Mutating a nanobody against a bacterial tRNA-specific adenosine deaminase

The target was a bacterial tRNA-specific adenosine deaminase: MTRDPLRYPTPALDEAYVRAALAAADAADPRDVPVGAVVFDAEGRELARAANAREATGDPTAHAEILALRRAAQVAGDGWRLTDATLAVTLEPCTMCAGALVLARVRRLVFGAWEPKTGAVGSLWDVVRDRRLNHRPEVRGGVLESECAARLDAFFRTQRP

The starting nanobody, numbered sequentially like the target rather than by an antibody scheme: QVQLQESGGGLVQAGGSLRLSCAASGSISSIRVVTWYRQAPGKQREWVATMINGGPLLYASSVEGRFTLSRDNAKNTVYLQMNSLKPEDTAVYYCNLDRGALEYWGQGTQVTVSS

The two are predicted to dock like this:
Amino acid sequence: MTRDPLRYPTPALDEAYVRAALAAADAADPRDVPVGAVVFDAEGRELARAANAREATGDPTAHAEILALRRAAQVAGDGWRLTDATLAVTLEPCTMCAGALVLARVRRLVFGAWEPKTGAVGSLWDVVRDRRLNHRPEVRGGVLESECAARLDAFFRTQRP
Amino acid sequence: QVQLQESGGGLVQAGGSLRLSCAASGSISSIRVVTWYRQAPGKQREWVATMINGGPLLYASSVEGRFTLSRDNAKNTVYLQMNSLKPEDTAVYYCNLDRGALEYWGQGTQVTVSS
């Protein structure tokens, strides 16, 4: 049966998830880099969403992924675990967020733009697929890469003279 | 086996409305994602709107506030209500249905918005 998105991911599903993350990025404070993240359950239902909020909150850990994971865990009903969830995010997770999604036992990570300087899912290094880990998500990067990158570029062009 | 049919296109004056339908037939247990695309002559196909089953409705910025997705699960049909139509909305509209391991495309329906 083809009921479970996590067993049969497709380009269309991954694109839809990243488009939801792009929409979530619009909630970012104008001072924050507009990264969006959404957590979906195994049936495609949205458990939580967030935008980057580091500047808005003065919290150095308030990345979109961290906020979305924390909120999703509160509603998923499995303690702290997100074992059947997909995390969708507009930008490759940094080391902090990549570690967090592994610890949350996220089943699948889908992300948009690559981040050469700080990306921890293959760009700078890869902290989610090391064979020594107790948990390793499935990963697809570069989904709607041009659209995700353009959103960030537009922010930097219009951020303060 | 799933077969898709789009309908509801046509000629309409600027400011008018149309409702497109994307109807699925055959045996399906669930629809995960429905996406509408459009393609004007000489242009690349562009994303219009996406419905994730049980999840959010998503719209391109060019149509947000004017177009609305809805769904009738009993009929396996998704609707795209298009209001306040503009000449730049002229295109062939396609629906794409994702169900598990397979994607399905319709043949397209022409929408022409005259000024």

All structures and effects described here are computed predictions, and none has been checked by experiment.

The first design carried P56T in the nanobody's CDR2, and predicted binding was stronger than at the start. Pro56 had rested against the target's Phe40, whereas Thr56 hydrogen-bonded to the target's Glu46. A hydroxyl can donate a hydrogen bond to a carboxylate, which proline cannot, and this probably explained the gain. The design became the running best.

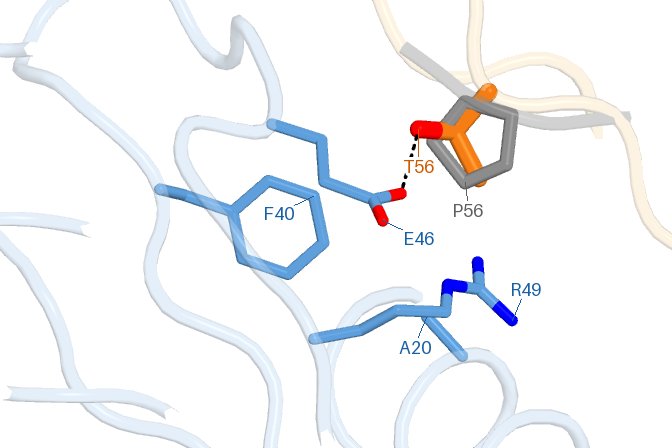
P56T near the target's Ala20, Phe40, Glu46 and Arg49, with the old side chain gray, the new one orange and target residues blue. The close-ups each come from a single predicted structure, whose polar contacts are dashed; a bond that most other predictions lack is treated as absent in the text.

Adding I52F, also in CDR2, strengthened predicted binding again. Ile52 had touched the target's Ala16, Tyr17, Phe40 and Gly44. Phe52 left Gly44 and reached Ala20, so the ring plausibly filled this largely hydrophobic patch between helix and strand more fully. The pose also shifted: the nanobody's Arg32 gave up hydrogen bonds to the target's Tyr8 backbone and Thr10 and settled against Glu43, while its Asn53 gained contact with the target's Arg45. I52F joined the running best.

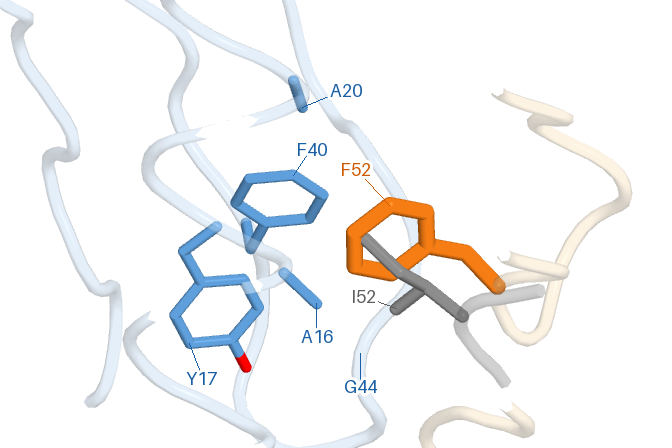
I52F with the target's Ala16, Tyr17, Ala20, Phe40 and Gly44.

With N53R at the next CDR2 position, predicted binding was much weaker. Asn53 had hydrogen-bonded to the backbone of the target's Glu43 and lain against Arg45. Arg53 still touched Glu43, but lost that bond and brought a positive charge close to Arg45. Both changes likely hurt, despite a new hydrogen bond from the nanobody's Tyr37 to the target's Glu15. Asn53 stayed.

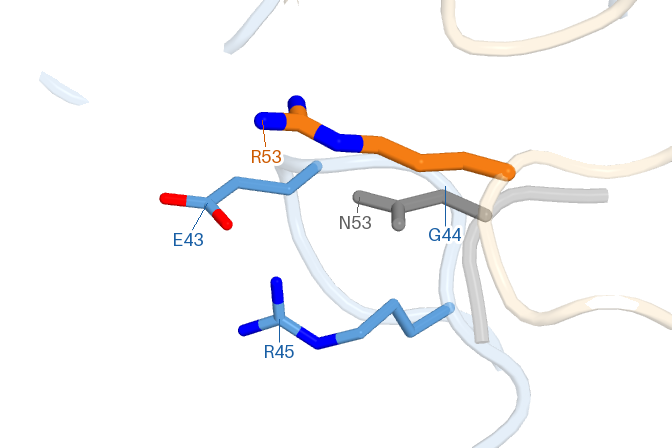
N53R beside the target's Glu43, Gly44 and Arg45.

Pairing N53Q with G54T also made predicted binding far weaker. Gly54 had only grazed the target's Arg45, and the variant could not be placed reliably, leaving no new contacts to read. The longer glutamine may have missed Asn53's backbone bond, or threonine may have strained the loop. Neither mutation was kept.

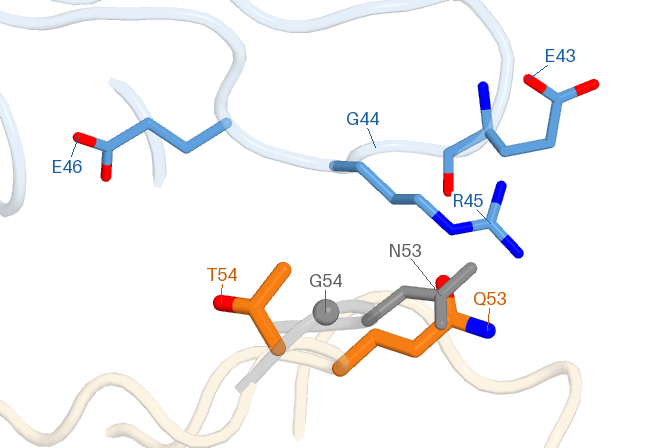
N53Q and G54T with the target's Glu43, Gly44, Arg45 and Glu46.

The next design combined R32H in CDR1 with F52V, and predicted binding weakened sharply. Arg32 had lain along the target's Leu13, Glu43 and Gly44, and Phe52 had covered the hydrophobic patch. No dependable pose emerged. Both replacements were shorter and might have left gaps, but their effects could not be separated. The running best was unchanged.

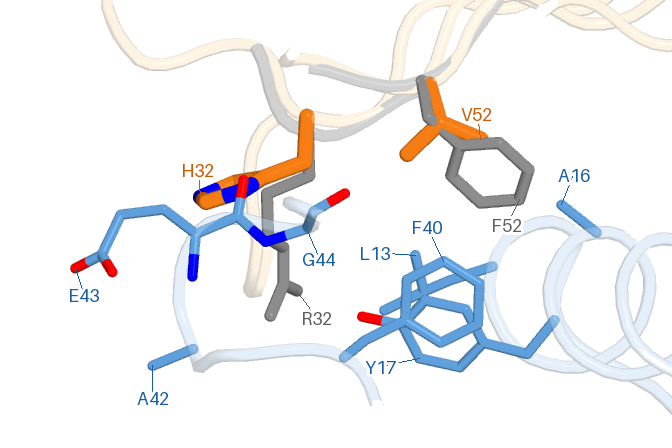
R32H and F52V laid onto the earlier design's pose, with the target's Leu13, Ala16, Tyr17, Phe40, Ala42, Glu43 and Gly44.

F52Y alone gave far weaker predicted binding. Where Phe52 had nestled among the target's Ala16, Tyr17, Ala20 and Phe40, the tyrosine variant had no convincing placement. The only chemical difference was a hydroxyl, which suggested that the site lacked room or a polar partner for it. Phe52 was retained.

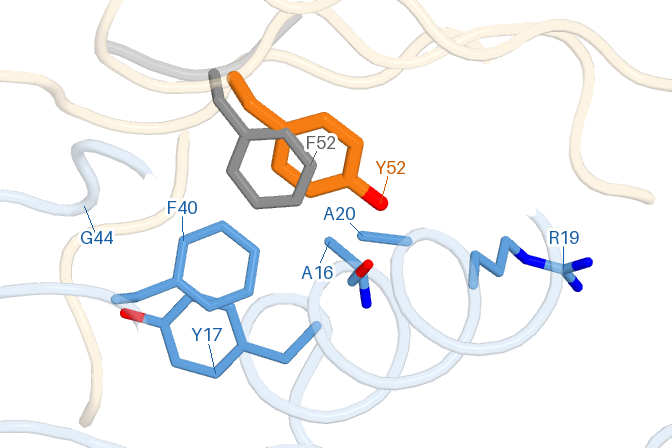
F52Y laid onto the earlier design's pose, with the target's Ala16, Tyr17, Arg19, Ala20, Phe40 and Gly44.

When R32K was combined with L58Y in CDR2, predicted binding was much weaker. Lys32 kept arginine's contacts and added a hydrogen bond to the backbone of the target's Ala42. Leu58 had rested on the target's Arg19 and Ala20; Tyr58 touched Ala20 and Ala23 and hydrogen-bonded to Glu46 and Arg49. Meanwhile, the nanobody's Thr56 lost its bond to Glu46. Tyrosine may have displaced a useful interaction, although neither mutation could be blamed individually. Both were dropped, new hydrogen bonds notwithstanding.

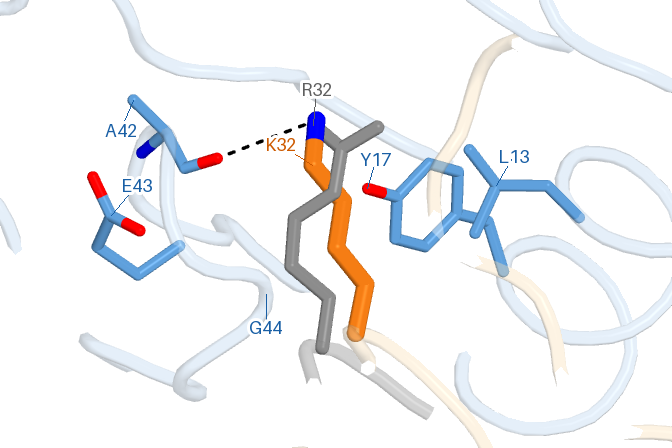
R32K with the target's Leu13, Tyr17, Ala42, Glu43 and Gly44.

I31A in CDR1 together with A101G in CDR3 produced stronger predicted binding. Neither original residue had touched the target consistently. Ala31 just brushed the target's Glu43, Gly101 lightly met Arg3, Tyr8 and Thr10, and the nanobody's Asp98 lost contact with the target's Leu13. These contacts did not explain the gain, though smaller residues may have let the loops settle more comfortably. Both mutations entered the running best.

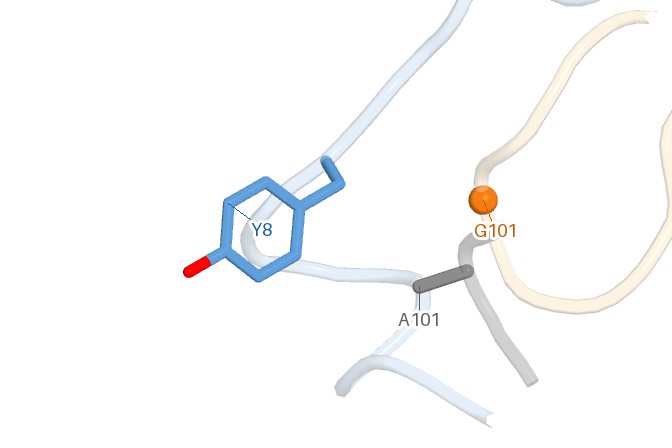
A101G near the target's Tyr8.

Back in CDR2, G54P weakened predicted binding. Pro54 pressed against the target's Arg45, which glycine had only skimmed. However, the nanobody's Asn53 lost its hold on Glu43 and Arg45, and Thr56 lost its bond to Glu46. The rigid proline probably reshaped the loop at its neighbours' expense, so Gly54 remained.

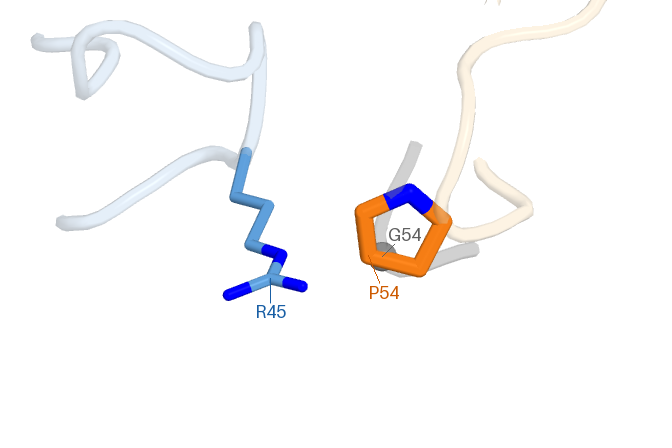
G54P next to the target's Arg45.

Predicted binding became far weaker with R32P. In the running best, Arg32 hydrogen-bonded to the backbone of the target's Pro5 and touched Pro5, Leu13, Glu43 and Gly44. Pro32 reached only Leu13, and the nanobody's Leu102 also came away from the target's Arg3. Proline seemed too short to span these separate parts of the target and had no donor for the hydrogen bond. It was discarded.

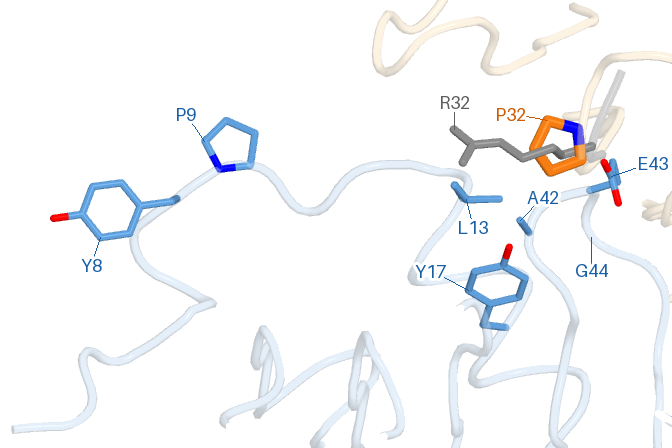
R32P with the target's Tyr8, Pro9, Leu13, Tyr17, Ala42, Glu43 and Gly44.

G100E in CDR3 left predicted binding about the same. Gly100 had formed a backbone-to-backbone hydrogen bond with the target's Arg3. Glu100 only grazed that residue, and the opposite charges formed no salt bridge. The running best kept glycine.

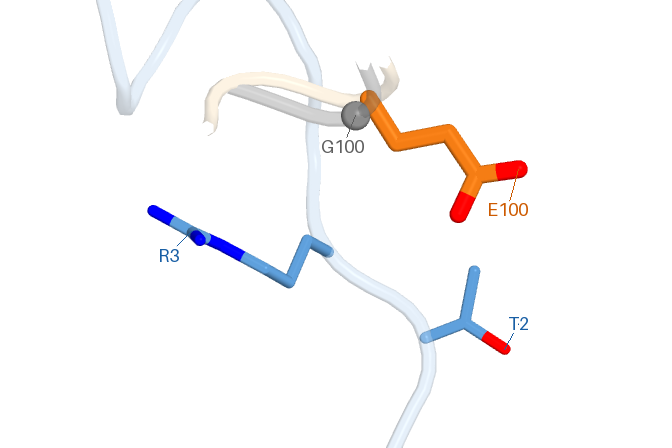
G100E near the target's Thr2 and Arg3.

G100A likewise made little difference to predicted binding and was not adopted. Ala100 also exchanged the backbone bond for a faint contact with the target's Arg3. Since two dissimilar replacements lost that bond without clear cost, it probably contributed little.

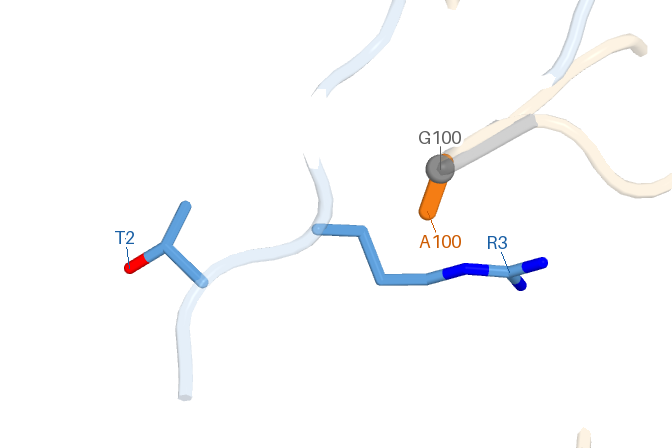
G100A near the target's Thr2 and Arg3.

With L102W, further along CDR3, predicted binding was essentially unchanged. Leu102 had leaned on the target's Arg3, while Trp102 made only glancing contact with Thr2, Arg3 and Thr10. The large ring apparently found no pocket to fill near the target's N-terminus, and Leu102 stayed.

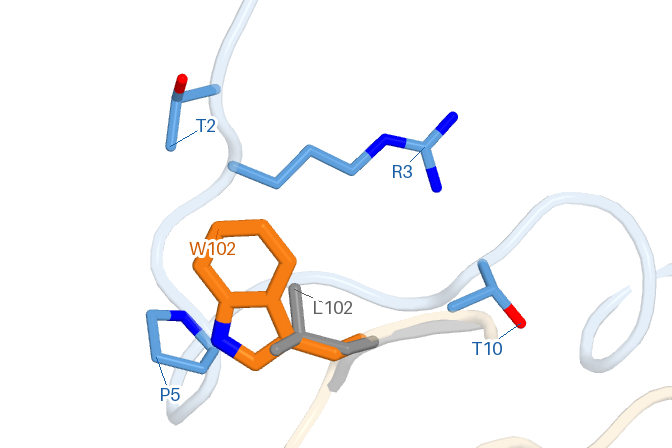
L102W with the target's Thr2, Arg3, Pro5 and Thr10.

The N53L design had weaker predicted binding. Leu53 still touched the target's Arg45, but lost asparagine's contact with Gly44 and its hydrogen bond to the Glu43 backbone. Gains elsewhere, including a bond from the nanobody's Glu103 to the backbone of the target's Ala12, did not compensate. Leucine is similar to asparagine in size but nonpolar, so, as with N53R, the missing bond was a likely cause. The mutation was set aside.

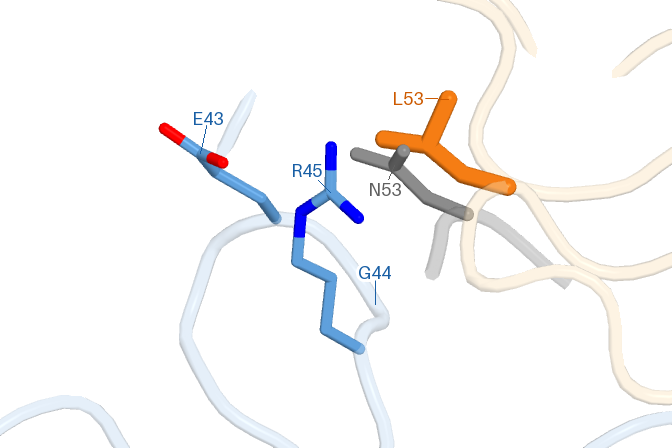
N53L beside the target's Glu43, Gly44 and Arg45.

Combining F52Y with G101F in CDR3 left predicted binding much weaker. Phe52 had occupied the hydrophobic patch and Gly101 had lightly met the target's Arg3, Tyr8 and Thr10, but the variant yielded no trustworthy pose. F52Y had already been damaging alone, so the effect of G101F remained unknown. Neither was carried forward.

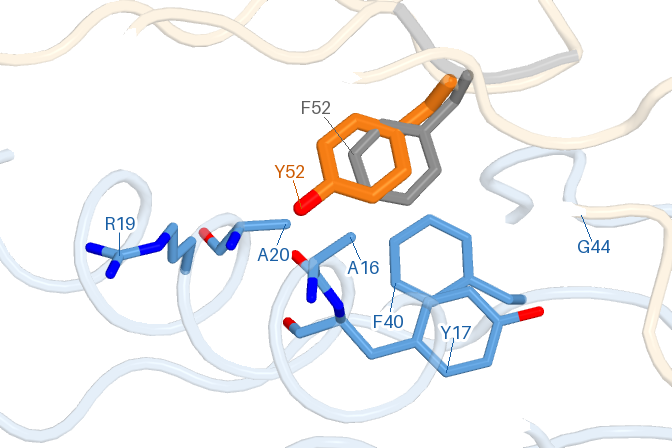
F52Y laid onto the earlier design's pose, with the target's Ala16, Tyr17, Arg19, Ala20, Phe40 and Gly44.

The best design overall carried I31A, I52F, P56T and A101G, with a confidently modelled interface and far stronger predicted binding than the starting nanobody: QVQLQESGGGLVQAGGSLRLSCAASGSISSARVVTWYRQAPGKQREWVATMFNGGTLLYASSVEGRFTLSRDNAKNTVYLQMNSLKPEDTAVYYCNLDRGGLEYWGQGTQVTVSS

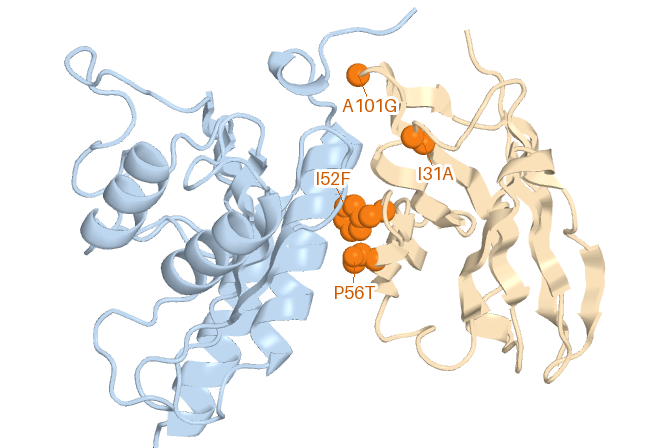
The final complex, with the target pale blue, the nanobody pale orange and side chains that differ from the start as orange spheres.

Against this target, the predictions favored an interface centred on CDR2. They favored phenylalanine at nanobody position 52, against the target's Ala16, Tyr17, Ala20 and Phe40, with asparagine at 53 bonding to the Glu43 backbone, flexible glycine at 54 and threonine at 56 bonding to Glu46. Long, polar Arg32 linked the target's Pro5 and Leu13 to its Glu43 loop. The nanobody's Trp47 and Leu58 on the target's Arg19, Val33 on Leu13 and Asp98 bonded to Thr10 added support, though none was varied alone. Small residues at 31 and 101 were favored as a pair, while 100 and 102 tolerated the replacements tried. The predictions argued against a hydroxyl on the ring at 52, a positive or nonpolar side chain at 53, proline at 32 or 54, and new contacts that came at the expense of the CDR2 hydrogen bonds.